# Mutating a helical minibinder against an EthD family reductase

The target was an EthD family reductase from the Rhodococcus erythropolis group: MIKLVSMWRHNPELGAQMSDEHYFQRHTPMALSLLSEIPGFLKYTQNSVVAHSVHRENSPEPEERDPEFHTMLELYFTDEDAVNQLFSKPEMARLFDDHPNFQDYQADPSMSVYIVRERVALERGIDGSLMIPTSSNSIPGRSEPV

The starting design was a 75-residue minibinder: MSEDDLERKAAEAFMEFLAERVEGGDEDSLRRVLYSIQLYLLFLRLMNRKNPEPRERLREFYDEVKRRYEEKKRR

Modelled complex:
């Protein structure tokens, strides 16, 4: 599984509300249309920063300042081939060109992108039970390895 | 169609999509185009693709747009 994390600040010419409206109402539908065509696409989350404070070296009091980013996305794919399929689509041209309409394209730095390896240490199931996610056959000696 | 062919066509589509804006663009339009090219290059870099041709073409496109941007900015 490959997880892509990206974050950016709002377009200051539009402000927070208008940047978010463009992202959710204009940009997102185009992205969903392309993602839905990728069998290896798993999940797309969109995260808005609602609170932020910063640790201060040699001080017990945290620092309150404007966050380094306002919005963060997470994209989940089965593997690298699924990610490559997305970015090889010609229709991505419209998505790349749309970013200045909701991002601070003049900032330095502006947008950051990370490829991460997610490890789920503990999870609560929909039935309320806590579990440590593992591969279906990762524990030797189970009666039904998967 | 091969995976390399798809990557090439995607980069070509991107550059064609932006070409008219580049030719008629004012300073702000060119700055936005430069940002869009940088985002594409950023993702291609992260994917570490074996075929360098799409990145090389996009970098050349960036350089062309940047020259126009700097000319507009100087006035």
């Amino acid at each position: 599984m490959i997880k892509l994390v990206s974050m950016w600040r709002h377009n200051p010419e539009l402000g927070a509300q208008m940047s978010d409206e463009h992202y959710f109402q204009r940009h997102t539908p185009m992205a969903l249309s392309l993602l839905s065509e990728i069998p290896g696409f798993l999940k797309y989350t969109q995260n808005s920063v609602v609170a932020h404070s910063v640790h201060r070296e040699n001080s017990p009091e945290p620092e309150e300042r404007d966050p380094e980013f306002h919005t963060m996305l997470e994209l989940y794919f089965t593997d690298e081939d699924a990610v490559n399929q997305l970015f090889s689509k010609p229709e991505m041209a419209r998505l790349f060109d749309d970013h200045p309409n909701f991002q601070d394209y003049q900032a330095d730095p502006s947008m950051s992108v990370y490829i991460v390896r997610e490890r789920v240490a503990l999870e609560r199931g929909i039935d309320g039970s806590l579990m440590i996610p593992t591969s279906s056959n990762s524990i030797p000696g189970r009666s039904e390895p998967v | 169609m091969s995976e390399d062919d798809l990557e090439r066509k995607a980069a070509e589509a991107f550059m064609e999509f932006l070409a008219e804006r580049v030719e008629g663009g004012d300073e702000d339009s060119l700055r936005r185009v430069l940002y869009s090219i940088q985002l594409y290059l950023l993702f291609l870099r992260l994917m570490n693709r074996k075929n360098p041709e799409p990145r090389e073409r996009l970098r050349e496109f960036y350089d062309e747009v940047k020259r126009r941007y700097e000319e507009k900015k100087r006035r």

The binder laid its first two helices across a mixed surface. Helix 1 ran past the target's Ser88, Pro90, Ala93 and Asp97. Helix 2 reached from the target loop carrying Tyr105 to a hydrophobic patch formed by Phe87, Phe96 and the strand residues Met111 and Val113.

All structures and effects here were computed by comparing modelled interfaces, and none was measured. Each variant was made from, and judged against, the best design so far, called the parent sequence.

## 1. R32Y and R49A

The binder's Arg32 lay against target Pro100 and Tyr105 and hydrogen-bonded to Asn101, while its Arg49 bonded to target Asn84. With R32Y and R49A in the sequence, predicted affinity fell sharply. The variant could not be placed reliably on the target, so neither its contacts nor each mutation's share of the loss could be read.

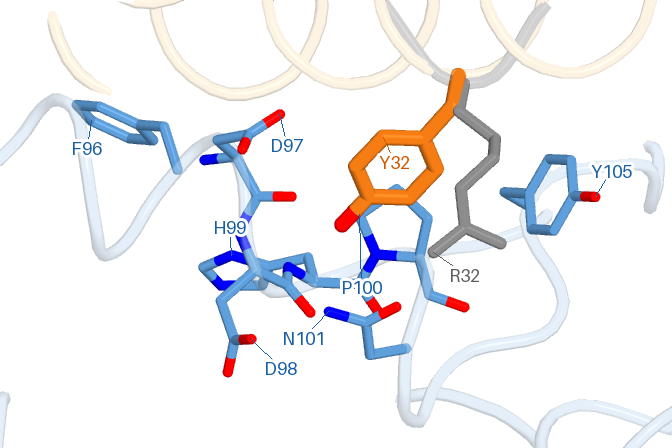
R32Y, laid onto the parent's pose near target Pro100, Asn101 and Tyr105, with the old side chain gray, the new one orange and target residues blue. Here and below, any dashes link polar atoms that lie close in one sampled model; the text counts only contacts that most of the models share.

## 2. F14R and R49Y

Binder Phe14 rested on the target's Ala93 and Phe96, and Arg49 on its Asn84. F14R with R49Y was evaluated for binding, and the prediction was strongly unfavorable. No dependable binding mode emerged. A charged arginine would plausibly suit that nonpolar spot poorly, though R49Y may have contributed.

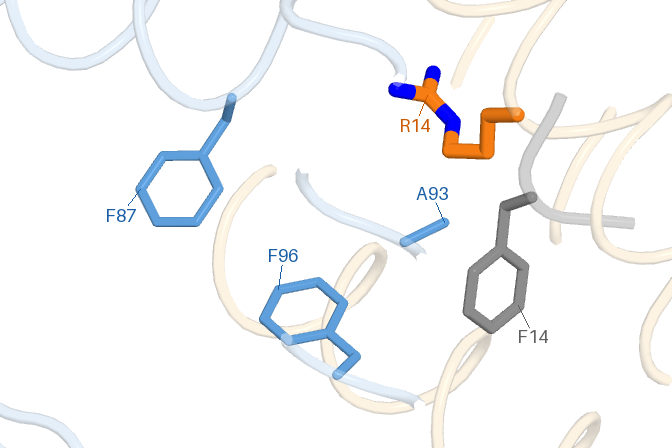
F14R beside target Phe87, Ala93 and Phe96.

## 3. E7D and F14Y

Binder Glu7 only grazed target Ser88, whereas Phe14 sat against target Ala93 and Phe96. For the E7D and F14Y variant, we expected binding far weaker than the parent's. Its placement was again uncertain. Burying a tyrosine hydroxyl without a partner could be costly, but this pair did not isolate that effect.

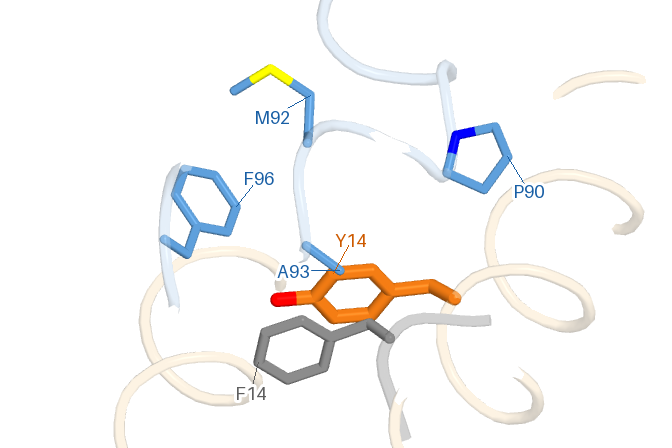
F14Y among target Pro90, Met92, Ala93 and Phe96.

## 4. D28K

Binder Asp28 hydrogen-bonded to target Tyr105 and lay close to another acid, target Glu13. Once D28K was in place, predicted affinity rose. The lysine gave up the Tyr105 bond and formed a salt bridge with Glu13, so the gain probably came from turning repulsion into attraction. This variant became the parent sequence.

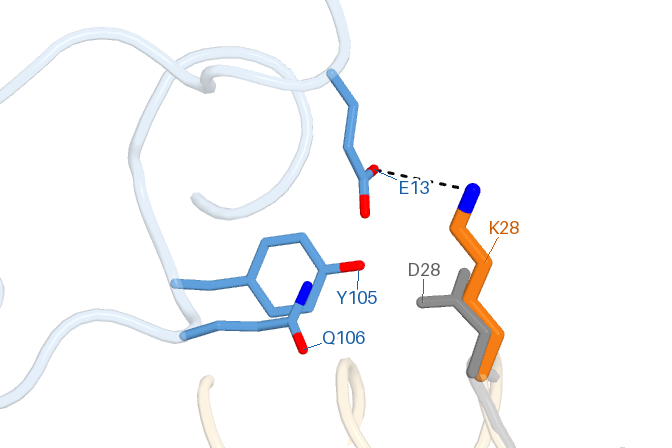
D28K with target Glu13, Tyr105 and Gln106.

## 5. R21K

Binder Arg21 formed a salt bridge with target Asp97. The computed effect of R21K on binding was neutral. Lysine kept the bridge, suggesting that either positive side chain could serve here. The parent sequence retained arginine.

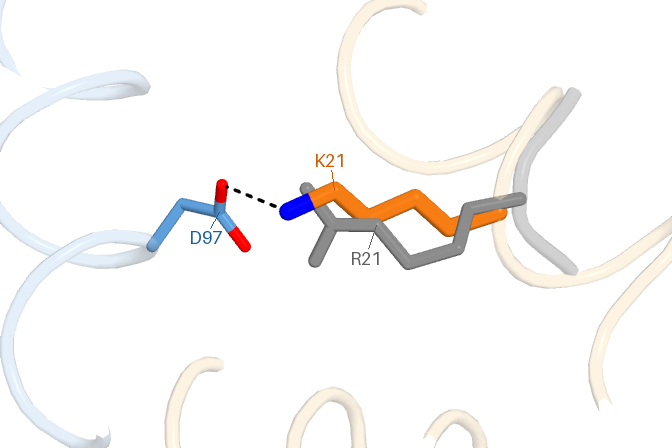
R21K opposite target Asp97.

## 6. E7A and Y40K

Binder Glu7 brushed the target's Asn84 and Ser88, and Tyr40 leaned on its Phe96. With E7A and Y40K, we expected weaker binding than the parent's. Ala7 still skimmed Ser88, while Lys40 stayed on Phe96 and bonded to the backbone of target Phe87. A slim, charged chain may have covered Phe96 less well than a ring, though E7A could share the blame. Neither was kept.

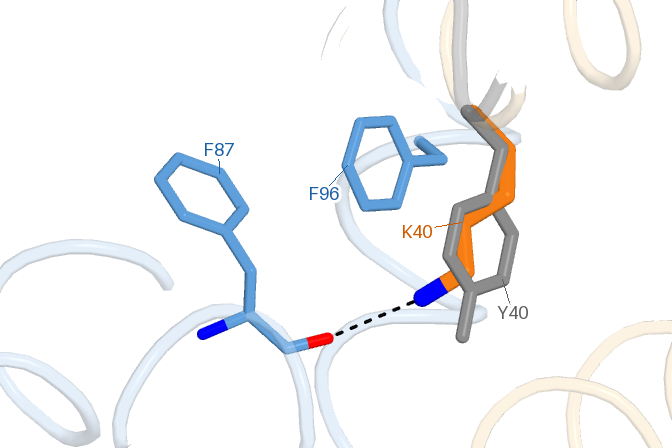
Y40K next to target Phe87 and Phe96.

## 7. E7Q and R49L

Binder Glu7 had only glancing contact with target Asn84 and Ser88, while Arg49 hydrogen-bonded to Asn84. After E7Q and R49L, predicted affinity was essentially unchanged. Gln7 settled against Ser88, and Leu49 hardly reached Asn84. Binder Glu3 picked up a bond to Asn84, and Met47 met target Phe87, perhaps offsetting the loss. The arginine's bond thus looked dispensable, but the parent sequence stood.

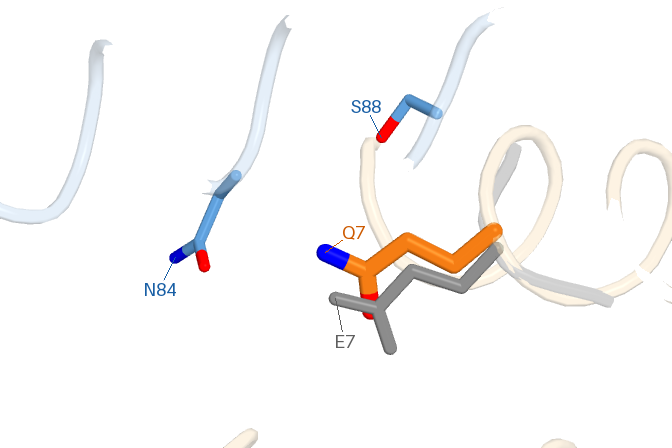
E7Q near target Asn84 and Ser88.

## 8. R31K and S36E

Binder Arg31 lay on target Tyr105 and bonded to its backbone, and Ser36 bonded to the backbone of target Phe96. For R31K with S36E, the predicted effect was strongly unfavorable. The model found no convincing arrangement of the complex. Glutamate may have crowded a space suited to serine and brought negative charge near target Asp97, but R31K could also have mattered.

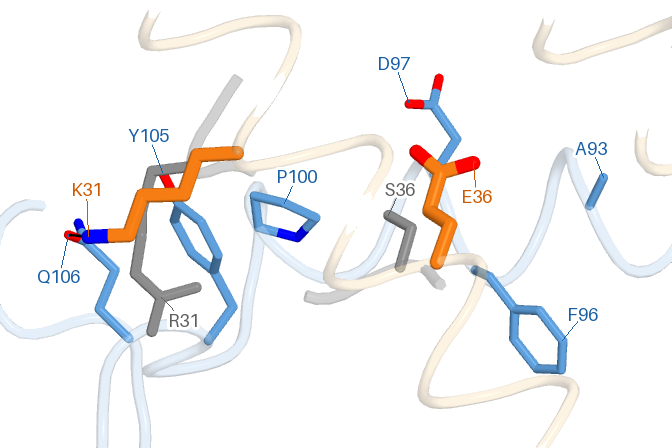
S36E and R31K with target Phe96, Asp97, Pro100 and Tyr105.

## 9. F14I

Binder Phe14 contacted target Ala93 and Phe96. For F14I alone, we expected much weaker binding than the parent's. Isoleucine touched the same residues, and binder Arg21 even added packing against target Asp97, so the contacts did not explain the drop. Hydrophobicity alone was evidently insufficient, and the flat phenyl ring probably fitted better than a branched chain. Phe14 stayed.

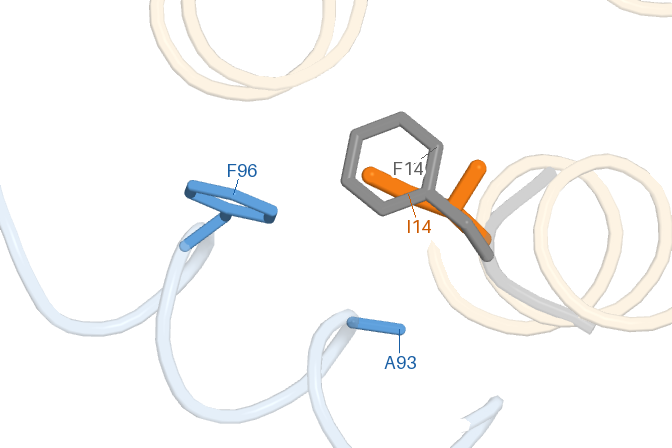
F14I against target Ala93 and Phe96.

## 10. L18F and R32K

Binder Leu18 touched target Asp97, and Arg32 lay across target Pro100 and Tyr105 while bonding to Asn101. With L18F and R32K introduced, predicted affinity increased. Phe18 remained on Asp97, and Lys32 kept the packing without the Asn101 bond. Binder Glu3 bonded to target Asn84, and Ser36 moved against target Phe96. The helices may have seated more snugly, though neither mutation could be credited alone. Both entered the parent sequence.

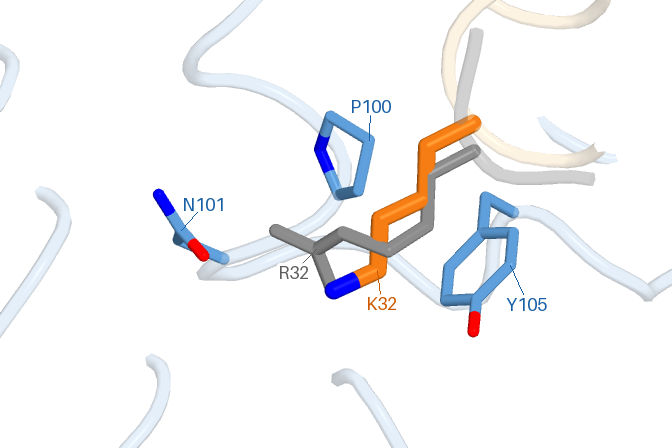
R32K beside target Pro100, Asn101 and Tyr105.

## 11. F17I and F43A

Binder Phe17 spanned target Ala93, Arg94 and Asp97, while Phe43 nestled among target Phe87, Phe96 and Val113. The computed verdict on F17I with F43A was strongly unfavorable. Ile17 reached only Ala93, Ala43 lost Val113, and binder Tyr35 lost a hydrogen bond to target Ser110. Binder Met47 shifted toward target Asn84 and Phe87, but removing both rings probably left too much surface uncovered. The variant was dropped.

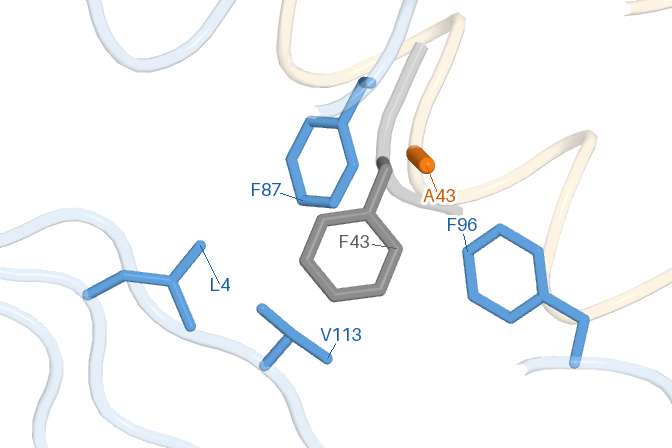
F43A facing target Leu4, Phe87, Phe96 and Val113.

## 12. L6A and L39V

Binder Leu6 scarcely met target Ser88, while Leu39 pressed on target Phe96, His99 and Met111. For the L6A and L39V variant, we expected stronger binding than the parent's. Ala6 remained marginal, and Val39 kept Phe96 and Met111 but released His99. The contacts offered no clear explanation, and the gain could have come from either mutation. Both were carried forward.

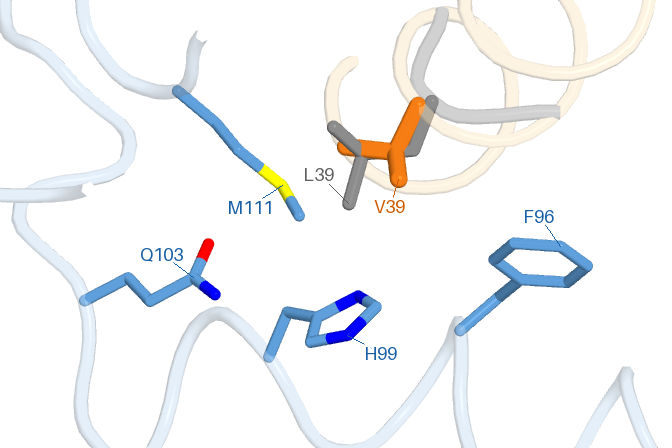
L39V with target Phe96, His99, Gln103 and Met111.

## 13. F18I and N48F

Binder Phe18 rested on target Asp97, and Asn48, in the loop after helix 2, bonded through its backbone to target Glu80. Once F18I and N48F were in, predicted affinity stayed about level. Ile18 still touched Asp97. Phe48 reached target Ile2, Glu80, Val83 and Ile115, with a backbone bond to Asn84. Binder Ser36 gained bonds to Asp97, but both it and Val39 lost packing on target Phe96. Gains and losses may have cancelled, and the parent sequence was retained.

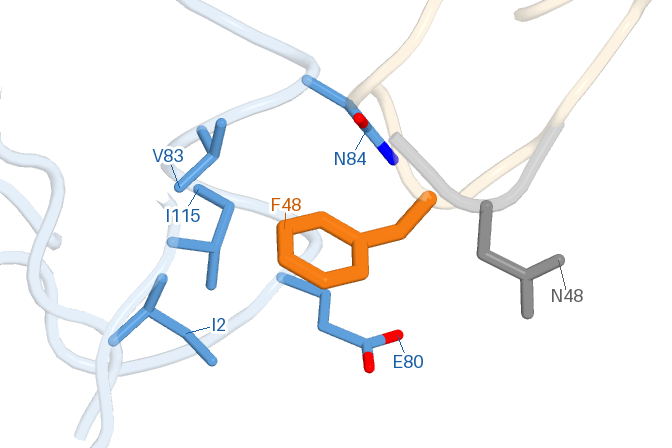
N48F among target Ile2, Glu80, Val83, Asn84 and Ile115.

## 14. M47V and N48F

Binder Met47 lay on target Glu80 and Val83, and the backbone of Asn48 bonded to Glu80. Pairing M47V with N48F drew a favorable prediction for binding. Val47 contacted target Val83 and Phe87, while Phe48 now lay on Asn84 and Phe87. Binder Glu7 gained a hydrogen bond to Asn84 as Arg49 lost its own. Better coverage of Phe87 was a plausible reason. Since N48F had brought no net gain alongside F18I, the credit went to the pair, which joined the parent sequence.

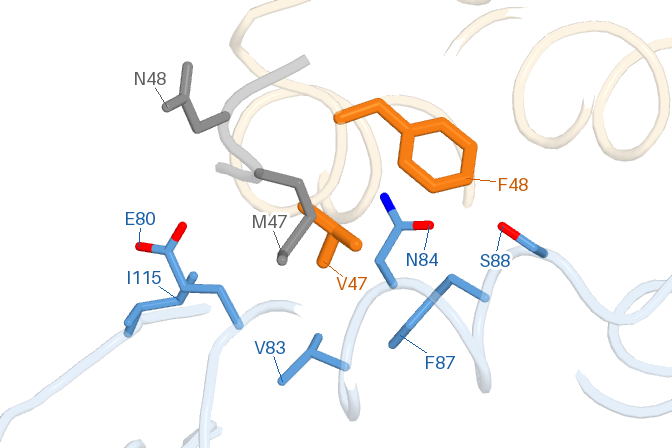
M47V and N48F around target Val83, Asn84 and Phe87.

## 15. S36R and V47P

Binder Ser36 bonded to the backbone of target Phe96, and Val47 sat on target Val83 and Phe87. With S36R and V47P, we expected binding far below the parent's. Arg36 touched target Phe96 and Pro100 and formed a salt bridge with Asp97. Pro47, however, only brushed target Ile115, binder Phe48 shifted toward that residue, and binder Glu3 and Glu7 lost their bonds to target Asn84. Proline may have distorted the end of helix 2, although the bulky arginine could also have displaced it. Neither was kept.

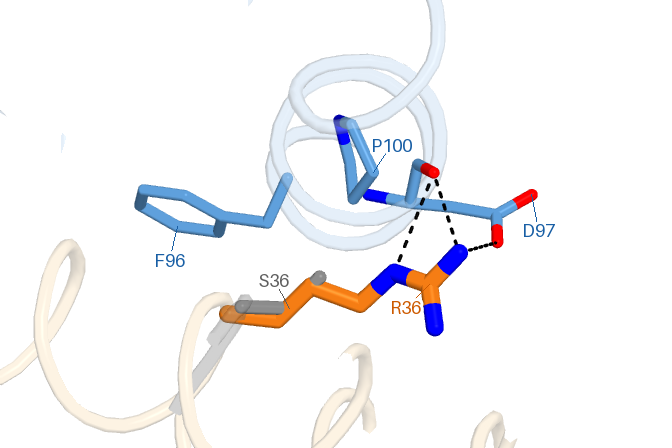
S36R beside target Phe96, Asp97 and Pro100.

## 16. E7R and K32R

Binder Glu7 hydrogen-bonded to target Asn84, and Lys32 lay on target Pro100 and Tyr105. After E7R and K32R, predicted affinity declined. Arg7 kept the Asn84 bond, and Arg32 regained its bond to target Asn101. Elsewhere, binder Leu42 lost target Met111, and Arg49 lost a salt bridge to target Glu80. The result fitted a preference for lysine at binder position 32, though that swap was never tested alone. The parent sequence was unchanged.

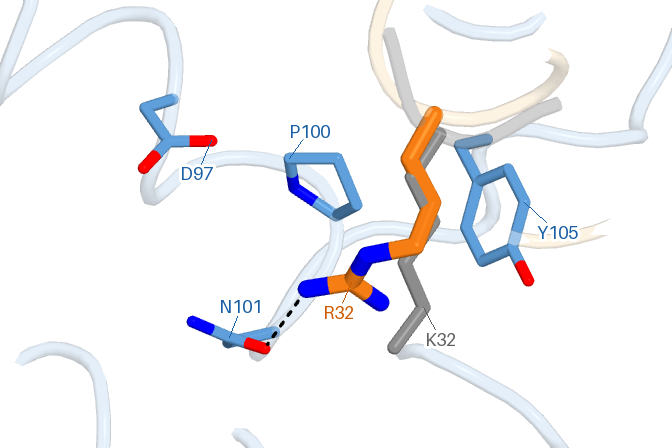
K32R near target Pro100, Asn101 and Tyr105.

## 17. E7K and V39M

Binder Glu7 bonded to target Asn84, while Val39 contacted target Phe96 and Met111. The modelled effect of E7K with V39M on binding was neutral. Lys7 touched Asn84 without the bond, and Met39 kept valine's partners. Binder Tyr40 and Leu44 gained contacts with target Phe87, perhaps in compensation. Position 39 apparently had room for a longer hydrophobic chain, but the variant was not adopted.

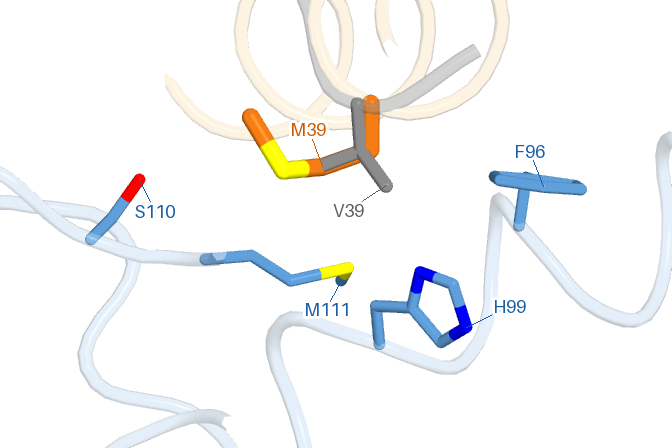
V39M with target Phe96, His99, Ser110 and Met111.

## 18. F14R and F17S

Binder Phe14 covered target Ala93 and Phe96, and Phe17 covered target Ala93, Arg94 and Asp97. For the F14R and F17S variant, we expected much weaker binding than the parent's. No trustworthy complex was obtained. Replacing both rings with polar side chains probably removed helix 1's main hydrophobic hold, and the variant was discarded.

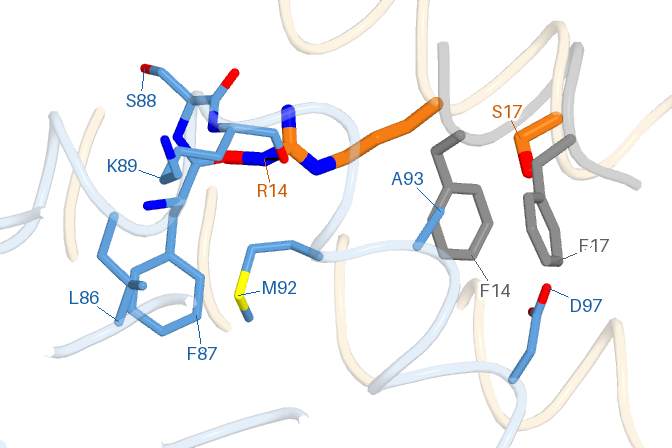
F14R and F17S near target Phe87, Ala93 and Asp97.

## The final design and what the target favored

The best design was variant 14, carrying L6A, L18F, D28K, R32K, L39V, M47V and N48F: MSEDDAERKAAEAFMEFFAERVEGGDEKSLRKVLYSIQVYLLFLRLVFRKNPEPRERLREFYDEVKRRYEEKKRR

Its interface was modelled confidently, and its predicted binding was far better than the starting design's.

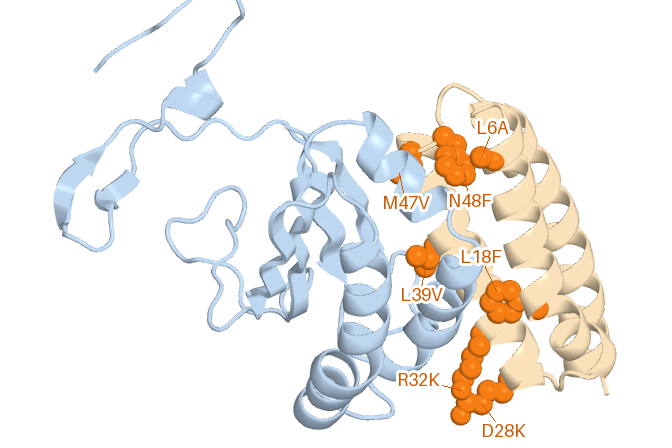
The final complex, with the target pale blue, the binder pale orange and side chains that differ from the start as orange spheres.

The predictions favored a hydrophobic center built around target Phe96. Phenylalanine at binder position 14 had the clearest support, since even isoleucine alone caused a large predicted loss. Binder Phe17, over target Ala93, and Phe43, among target Phe87, Phe96 and Val113, also looked important, although they were only changed in pairs. Valine or methionine suited binder position 39, and Val47 with Phe48 extended the coverage of target Phe87. Binder Tyr35, Leu42 and Leu46 lined the target's loop and strand but were never varied.

At the rim, the predictions favored complementary charge: lysine at binder position 28 facing target Glu13, and arginine or lysine at 21 facing target Asp97. They also leaned toward keeping the binder's Lys32, small Ser36 and aromatic Tyr40.

The changes to avoid, on these predictions, were replacing the central rings with smaller or polar side chains and placing an acid beside target Glu13. With less certainty, so were a large charged residue at binder position 36 and proline at 47. New hydrogen bonds or salt bridges did not rescue variants that also lost hydrophobic packing.